Design review of a minibinder against a bacterial cyclic nucleotide-binding domain protein

The starting design is a helical minibinder of 76 residues, set against a largely hydrophobic, helical surface of a bacterial cyclic nucleotide-binding domain-containing protein. All structures and binding outcomes described here come from computational prediction, and none is measured.

Target sequence: MFFDNLERSELEKIERVGVLKSFKAGECIINEGDSGRSFSIILAGEVEVSKKMPGGHHKVLVDLKEFDVVGELGFFGVKSRSATVTAKTDCEILEFDNIKFEDFVAVRPVVGMKIYKNMAKVLAERLASNDATLMNTIVWALGQPNNLAIDHDINIRLTPEESSSG

Starting design: MDFIEYVREPLKDNPEALKEFDQLVEAGQKLKKNKSREQRKIIALLFAVPLYEKFEPIVNAKEFFKYMIEFLKKVQ

Predicted starting complex, target first:
Amino acid sequence: MFFDNLERSELEKIERVGVLKSFKAGECIINEGDSGRSFSIILAGEVEVSKKMPGGHHKVLVDLKEFDVVGELGFFGVKSRSATVTAKTDCEILEFDNIKFEDFVAVRPVVGMKIYKNMAKVLAERLASNDATLMNTIVWALGQPNNLAIDHDINIRLTPEESSSG
Amino acid sequence: MDFIEYVREPLKDNPEALKEFDQLVEAGQKLKKNKSREQRKIIALLFAVPLYEKFEPIVNAKEFFKYMIEFLKKVQ
Repeated sequence: MFFDNLERSELEKIERVGVLKSFKAGECIINEGDSGRSFSIILAGEVEVSKKMPGGHHKVLVDLKEFDVVGELGFFGVKSRSATVTAKTDCEILEFDNIKFEDFVAVRPVVGMKIYKNMAKVLAERLASNDATLMNTIVWALGQPNNLAIDHDINIRLTPEESSSG
Repeated sequence: MDFIEYVREPLKDNPEALKEFDQLVEAGQKLKKNKSREQRKIIALLFAVPLYEKFEPIVNAKEFFKYMIEFLKKVQ
């Protein structure tokens, strides 16, 4: 999902920008409150997202799996981690420094567009699974009822001349 | 100039594209209602990324991503 539609040469280049990290079940990947200078893609295993509640207990918010994104809010300028991410199983992640990733995509607009679109799809599916009203509104906004495959129809909703030329 | 203005400016000579753009912006504002700051940033990404493909690169993909990233960081 996150790596969808990347050519082999593109995938090899983006993999070099990331740092592969391994975690054993029970290890903390992201601590709530830490500074957020990176985001990560789950390559193998499952993780648990939780927040600390009054009294010191943790509330589980969601479980994430292969090809889900964690720490993405640091990419959007949120300074501190909003939740804790813990490995539920043995995990491998690919960690991207936000600045290095931005520099990489800035000179590679085709690759950058593919990656940002894939990130949007991953995050949209996460939002949709937690809010049916949000899901319906996202589908309406993107112009494709009952479908999150947004990349094939966005150009069609412009003027007929632009659609026919593309 | 901010990201919304940046994307809108090339559309000014195309009334149907402007109408579609303005409707998309309005839909995004409605989606962000009663959402956390985190969810609002994700929603902003969902609308910003298709704009590149939908309206074609106007001048420079590097400029588009610069404006988009700044926009996403400023979303409250």

Binder helix 3 runs along the site, laying Ile42, Leu45, Leu46 and Val49 against target Phe76 and the helical stretch from Tyr116 to Leu127, while its Glu53 forms a salt bridge with target Lys117. Helix 4 covers target Pro109, Met113, Tyr116 and Phe76, and its Lys73 pairs with target Glu102. On the other flank, Leu24 and Leu31 of binder helix 2 meet the target between Leu134 and Ala141. Each mutant is made from the best design so far and compared with it.

1. Asp22→Glu is predicted to be neutral. Neither side chain at this helix 2 position keeps contact with the target, so the same charge on a longer arm has little to act on. The binder moves, but the starting design is retained.

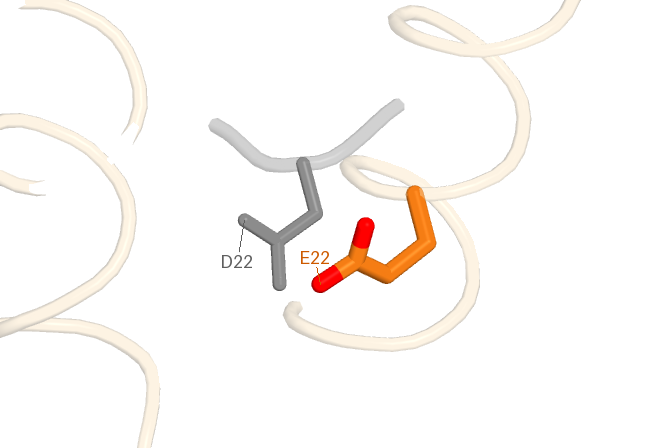
Asp22→Glu, with the old side chain in gray and the new one in orange; target residues, blue in these close-ups, are too distant to be drawn here. These views use one predicted model apiece and draw its polar contacts as dashes; only those that persist from model to model count as bonds in the text.

2. Ile69→Trp is predicted to be deleterious. In helix 4, the isoleucine rests against target Phe75 and Tyr116, whereas the mutant cannot be placed on the target with confidence. The much larger indole probably does not fit beside these rings. Ile69 stays.

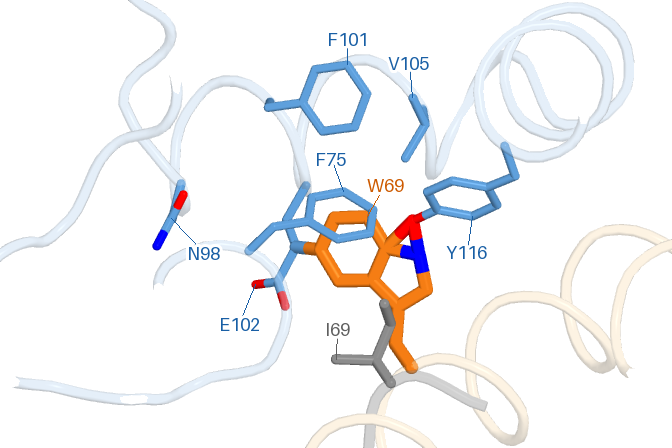
Ile69→Trp beside target Phe75, Glu102, Val105 and Tyr116.

3. Glu38→Phe leaves predicted affinity about the same. The glutamate, early in helix 3, touches target Leu73 and hydrogen-bonds to target Ser82. Phenylalanine gives up that bond and spreads across target Glu72, Leu73, Leu123 and Leu127. As the binder resettles, its Lys41 loses a hydrogen bond to the backbone of target Phe76, and its Ile69 leaves target Tyr116. Gains and losses may cancel, and the mutation is not kept.

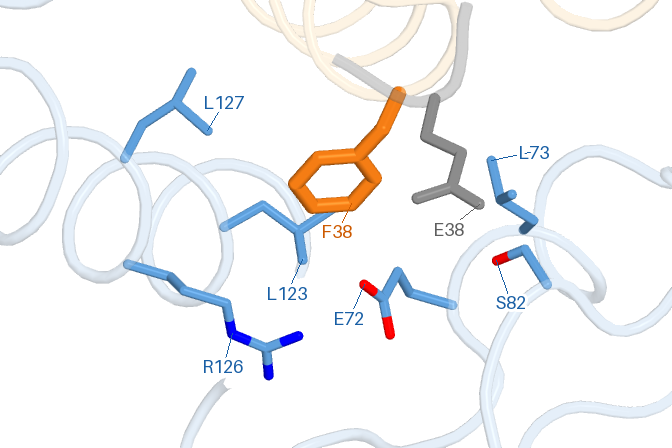
Glu38→Phe with target Glu72, Leu73, Ser82, Leu123 and Leu127.

4. Ala61→Val is computed to be strongly favorable. The alanine in helix 4 reaches only target Pro109, while valine also meets target Val110, plausibly filling out a hydrophobic patch that a methyl group leaves partly uncovered. The binder adjusts, bringing its Leu45 onto target Tyr116, although its Leu72 contact and Lys41 hydrogen bond with target Phe76 are lost. This mutant becomes the best design so far.

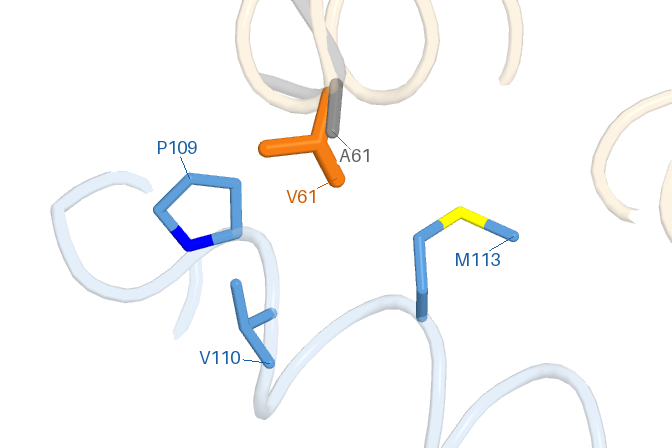
Ala61→Val near target Pro109, Val110 and Met113, with the old binder laid onto the new pose.

5. With Lys32→Arg and Lys62→Glu together, predicted affinity rises. Position 32 in helix 2 has no lasting contact with the target either way, and position 62 in helix 4 touches target Pro109 with either charge. The binder repositions, and its Lys35 loses a salt bridge to target Asp131 while its Lys41 leaves target Val78. These contacts do not explain the gain, and neither mutation can be credited alone. Both are carried forward.

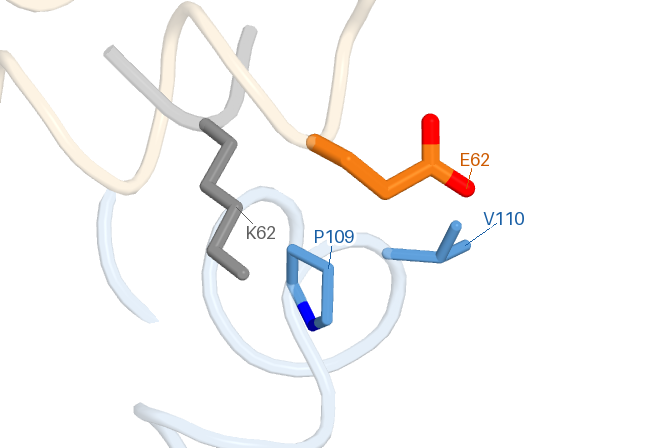
Lys62→Glu next to target Pro109 and Val110.

6. Leu46→Glu is expected to give a much weaker binder. The leucine sits midway along helix 3, against target Ala120, Ala124 and Ile138, and without it no reliable complex emerges. A carboxylate there would probably have to shed water with no positive partner to compensate. Leu46 is retained.

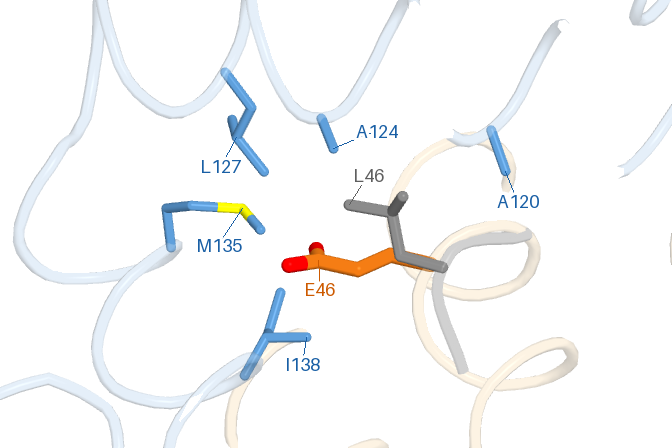
Leu46→Glu among target Ala120, Ala124, Leu127, Met135 and Ile138, with the mutant laid onto the earlier design's pose.

7. The pair Leu24→Met and Leu45→Glu is predicted to be strongly deleterious. Beforehand, Leu24 in helix 2 touches target Leu142, and Leu45 in helix 3 nestles among target Phe76, Tyr116, Met119 and Ala120. The mutant's placement is uncertain. A charge in that hydrophobic pocket is a likelier cause than the mild change to methionine, but the effects are not separated. Both leucines stay.

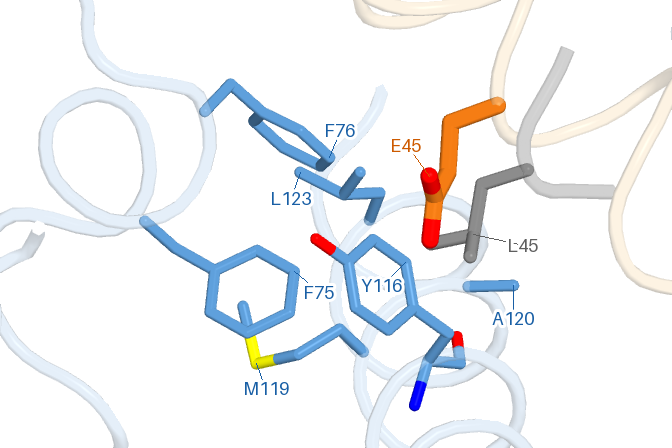
Leu45→Glu with target Phe75, Phe76, Tyr116, Met119, Ala120 and Leu123.

8. Predicted affinity falls sharply with Lys33→Arg and Glu53→Met. Loop position 33 stays clear of the target in both forms. In helix 3, methionine lies against target Lys117 and Ile150 but cannot reproduce the glutamate's salt bridge to that lysine. The binder moves, gaining contacts such as its Leu46 with target Leu134, while its Val49 leaves target Tyr116. The lost charge pair is a plausible cause, though it is not tested alone. Neither mutation is kept.

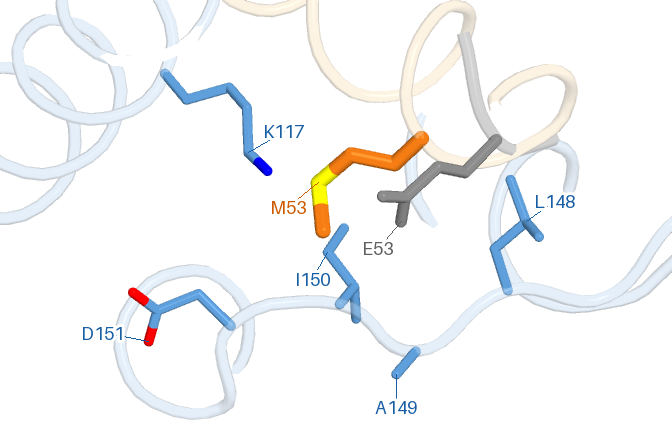
Glu53→Met near target Lys117 and Ile150, with the old binder laid onto the new pose.

9. Leu31→Val is computed to be neutral. In helix 2, leucine spans target Leu134, Thr137 and Ile138, whereas the shorter valine reaches only Thr137. Binder Val49 also slips off target Tyr116. That these losses cost so little suggests some slack on this flank. The best design so far is unchanged.

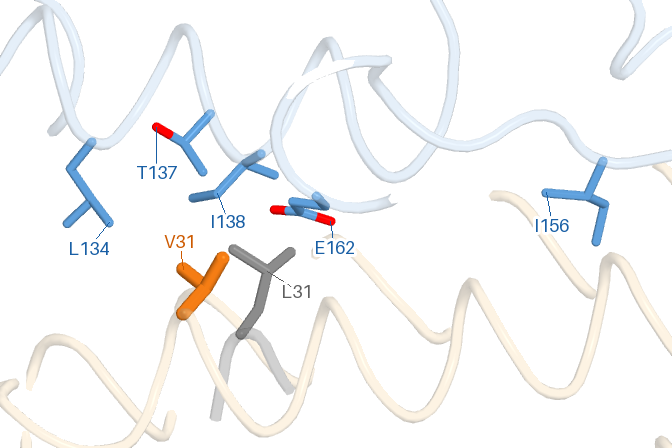
Leu31→Val facing target Leu134, Thr137 and Ile138.

10. Combining Lys41→Glu with Glu62→Asp is computed to be very unfavorable. Position 41 in helix 3 still touches target Phe76, and position 62 in helix 4 still touches target Pro109. In the altered placement, binder Gln76 even gains a hydrogen bond to the backbone of target Phe76. The contacts leave the drop unexplained: the charge reversal, the shortened acid or both could be responsible. Both mutations are dropped.

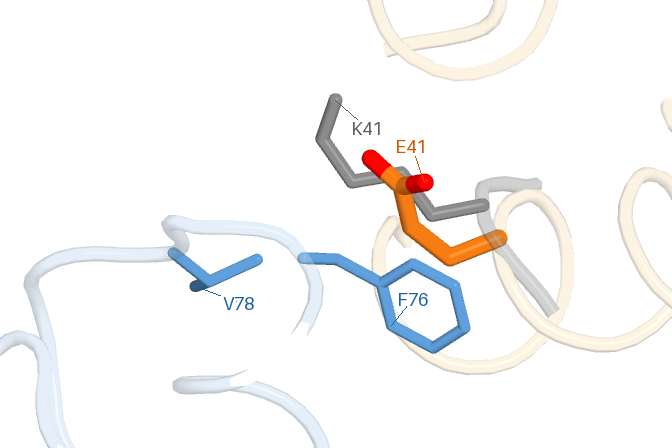
Lys41→Glu beside target Phe76 and Val78.

11. Met68→Leu is predicted to be strongly deleterious. From helix 4, methionine reaches target Met113 and Tyr116, but leucine keeps only Met113. Binder Val49 and Ile69 also come away from that tyrosine, and new contacts elsewhere, including binder Phe47 with target Ala141, do not compensate. The long, unbranched methionine probably fits around Tyr116 in a way that an equally hydrophobic branched side chain cannot. Met68 stays.

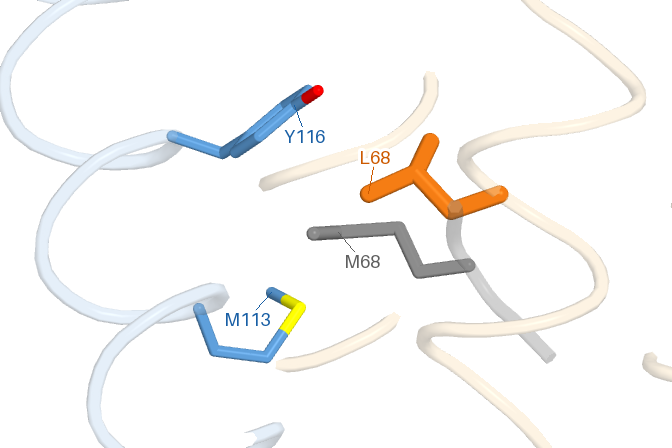
Met68→Leu with target Met113 and Tyr116.

12. Lys30→Phe makes no appreciable difference to predicted affinity. This helix 2 position holds no persistent contact with the target as either residue, so the added ring apparently finds nothing to bury itself against. The mutation is not kept.

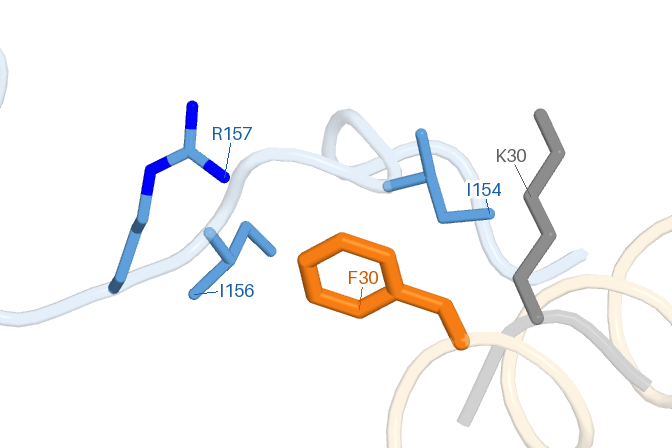
Lys30→Phe with target Ile154, Ile156 and Arg157.

13. With Leu72→Lys, the mutant is expected to be a far weaker binder. The leucine, late in helix 4, now leans on target Tyr116, and the lysine version has no dependable bound arrangement. A charged group probably disrupts the hydrophobic packing around that ring. Leu72 is retained.

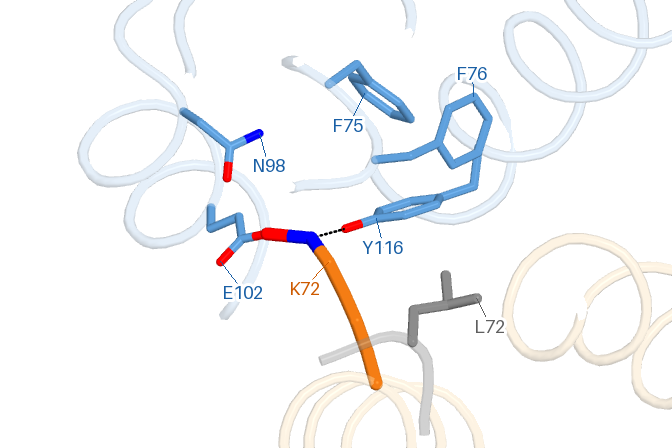
Leu72→Lys near target Phe75, Phe76, Glu102 and Tyr116.

14. Leu31→Tyr is predicted to be neutral. The tyrosine keeps target Leu134 and Thr137 but exchanges Ile138 for Thr133, and binder Lys35 regains its salt bridge to target Asp131. Since both a smaller and a larger side chain are tolerated, this helix 2 position appears to have room to spare. Leu31 stays.

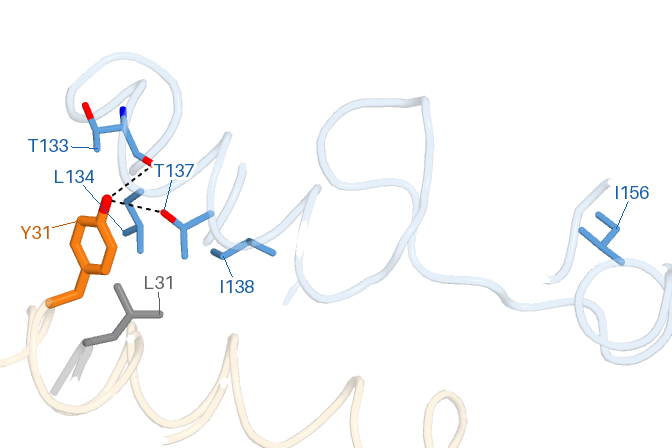
Leu31→Tyr facing target Thr133, Leu134, Thr137 and Ile138.

15. Predicted affinity holds level with Glu38→Tyr. By now the glutamate in helix 3 touches only target Leu73. Tyrosine keeps that contact, lies against target Glu72 and hydrogen-bonds to it. As with phenylalanine, extra contact brings no gain, perhaps because this edge of the site is exposed to water. Glu38 is retained.

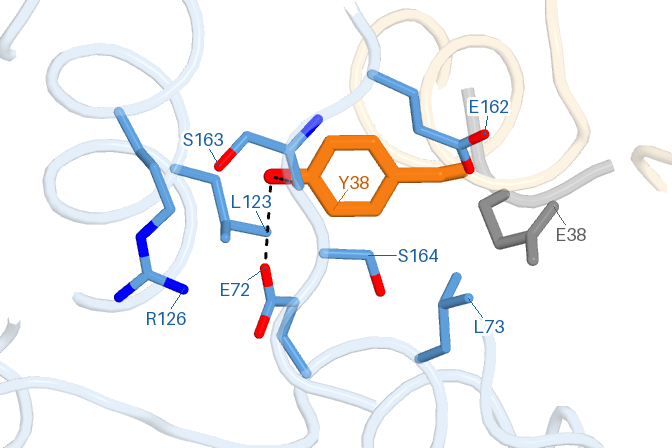
Gln39's neighbor is changed by Glu38→Tyr, shown with target Glu72, Leu73, Leu123 and Arg126.

16. Gln39→Lys is computed to be highly favorable. In the best design so far, this helix 3 glutamine has no stable partner on the target, whereas lysine lies along target Asp131 and forms a salt bridge with it. The binder also reseats, bringing its Leu46 onto target Met135 and its Phe47 onto target Ile138 and Ala141. The charge pair may help by anchoring helix 3 where it packs more fully, since a bridge to the same aspartate from binder Lys35 brings no gain in mutant 14. The mutation is carried forward.

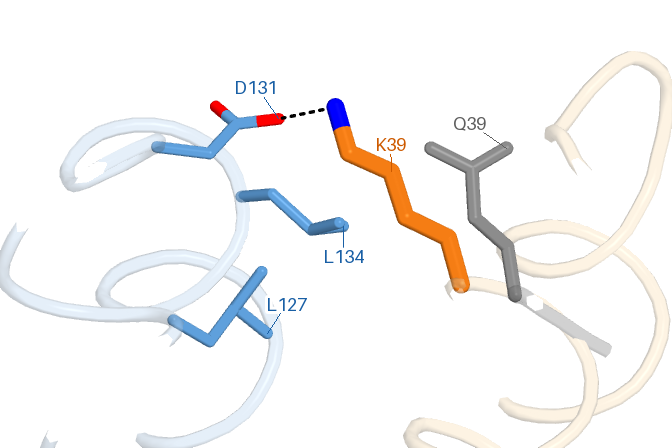
Gln39→Lys with target Leu127, Asp131 and Leu134.

17. Val49→Gly is predicted to be severely deleterious. The valine in helix 3 sits against target Tyr116 and Lys117, and the mutant yields no trustworthy complex. Glycine removes the side chain and tends to destabilize helices, and either effect could account for the result. Val49 stays.

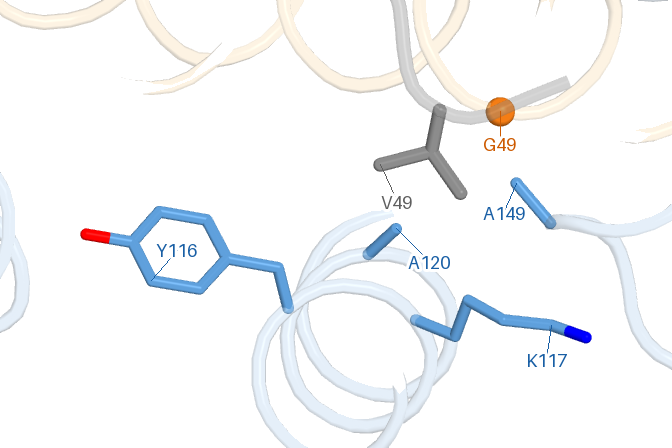
Val49→Gly near target Tyr116, Lys117 and Ala120, with the mutant laid onto the earlier design's pose.

The best design overall is mutant 16, which carries Lys32→Arg, Gln39→Lys, Ala61→Val and Lys62→Glu. It is expected to be a much stronger binder than the starting design, and its interface is modelled with confidence.

Final design: MDFIEYVREPLKDNPEALKEFDQLVEAGQKLRKNKSREKRKIIALLFAVPLYEKFEPIVNVEEFFKYMIEFLKKVQ

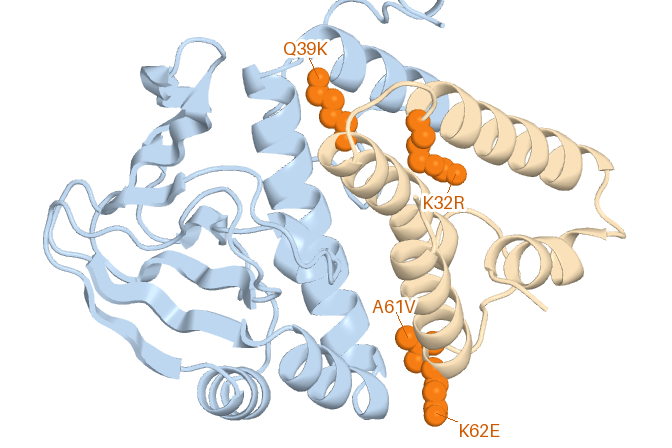
The final complex, with the target in pale blue, the binder in pale orange and side chains that differ from the start as orange spheres.

Against this target, the predictions favor a closely fitted hydrophobic center. On binder helix 3, that means Leu45 by target Phe76, Met119 and Ala120, Leu46 by target Ala124 and Ile138, and Val49 by target Tyr116. On helix 4, it means Ile69, Leu72 and the flexible Met68 around the same tyrosine, with valine preferred to alanine at 61, beside target Pro109. Binder Phe47 and Phe65 also make broad contact, though neither is varied.

Around that center, the predictions favor complementary charges: binder Lys39 for target Asp131 and, less directly supported, binder Glu53 for target Lys117. Binder Lys73 pairs with target Glu102 but is untested. Arg32 and Glu62 are supported only as a pair, and the substitutions tried at binder positions 22, 30, 31 and 38 make little difference.

The predictions argue against charges at binder positions 46 and 72, and probably 45, as well as tryptophan at 69, leucine at 68, glycine at 49, and Glu41 combined with Asp62.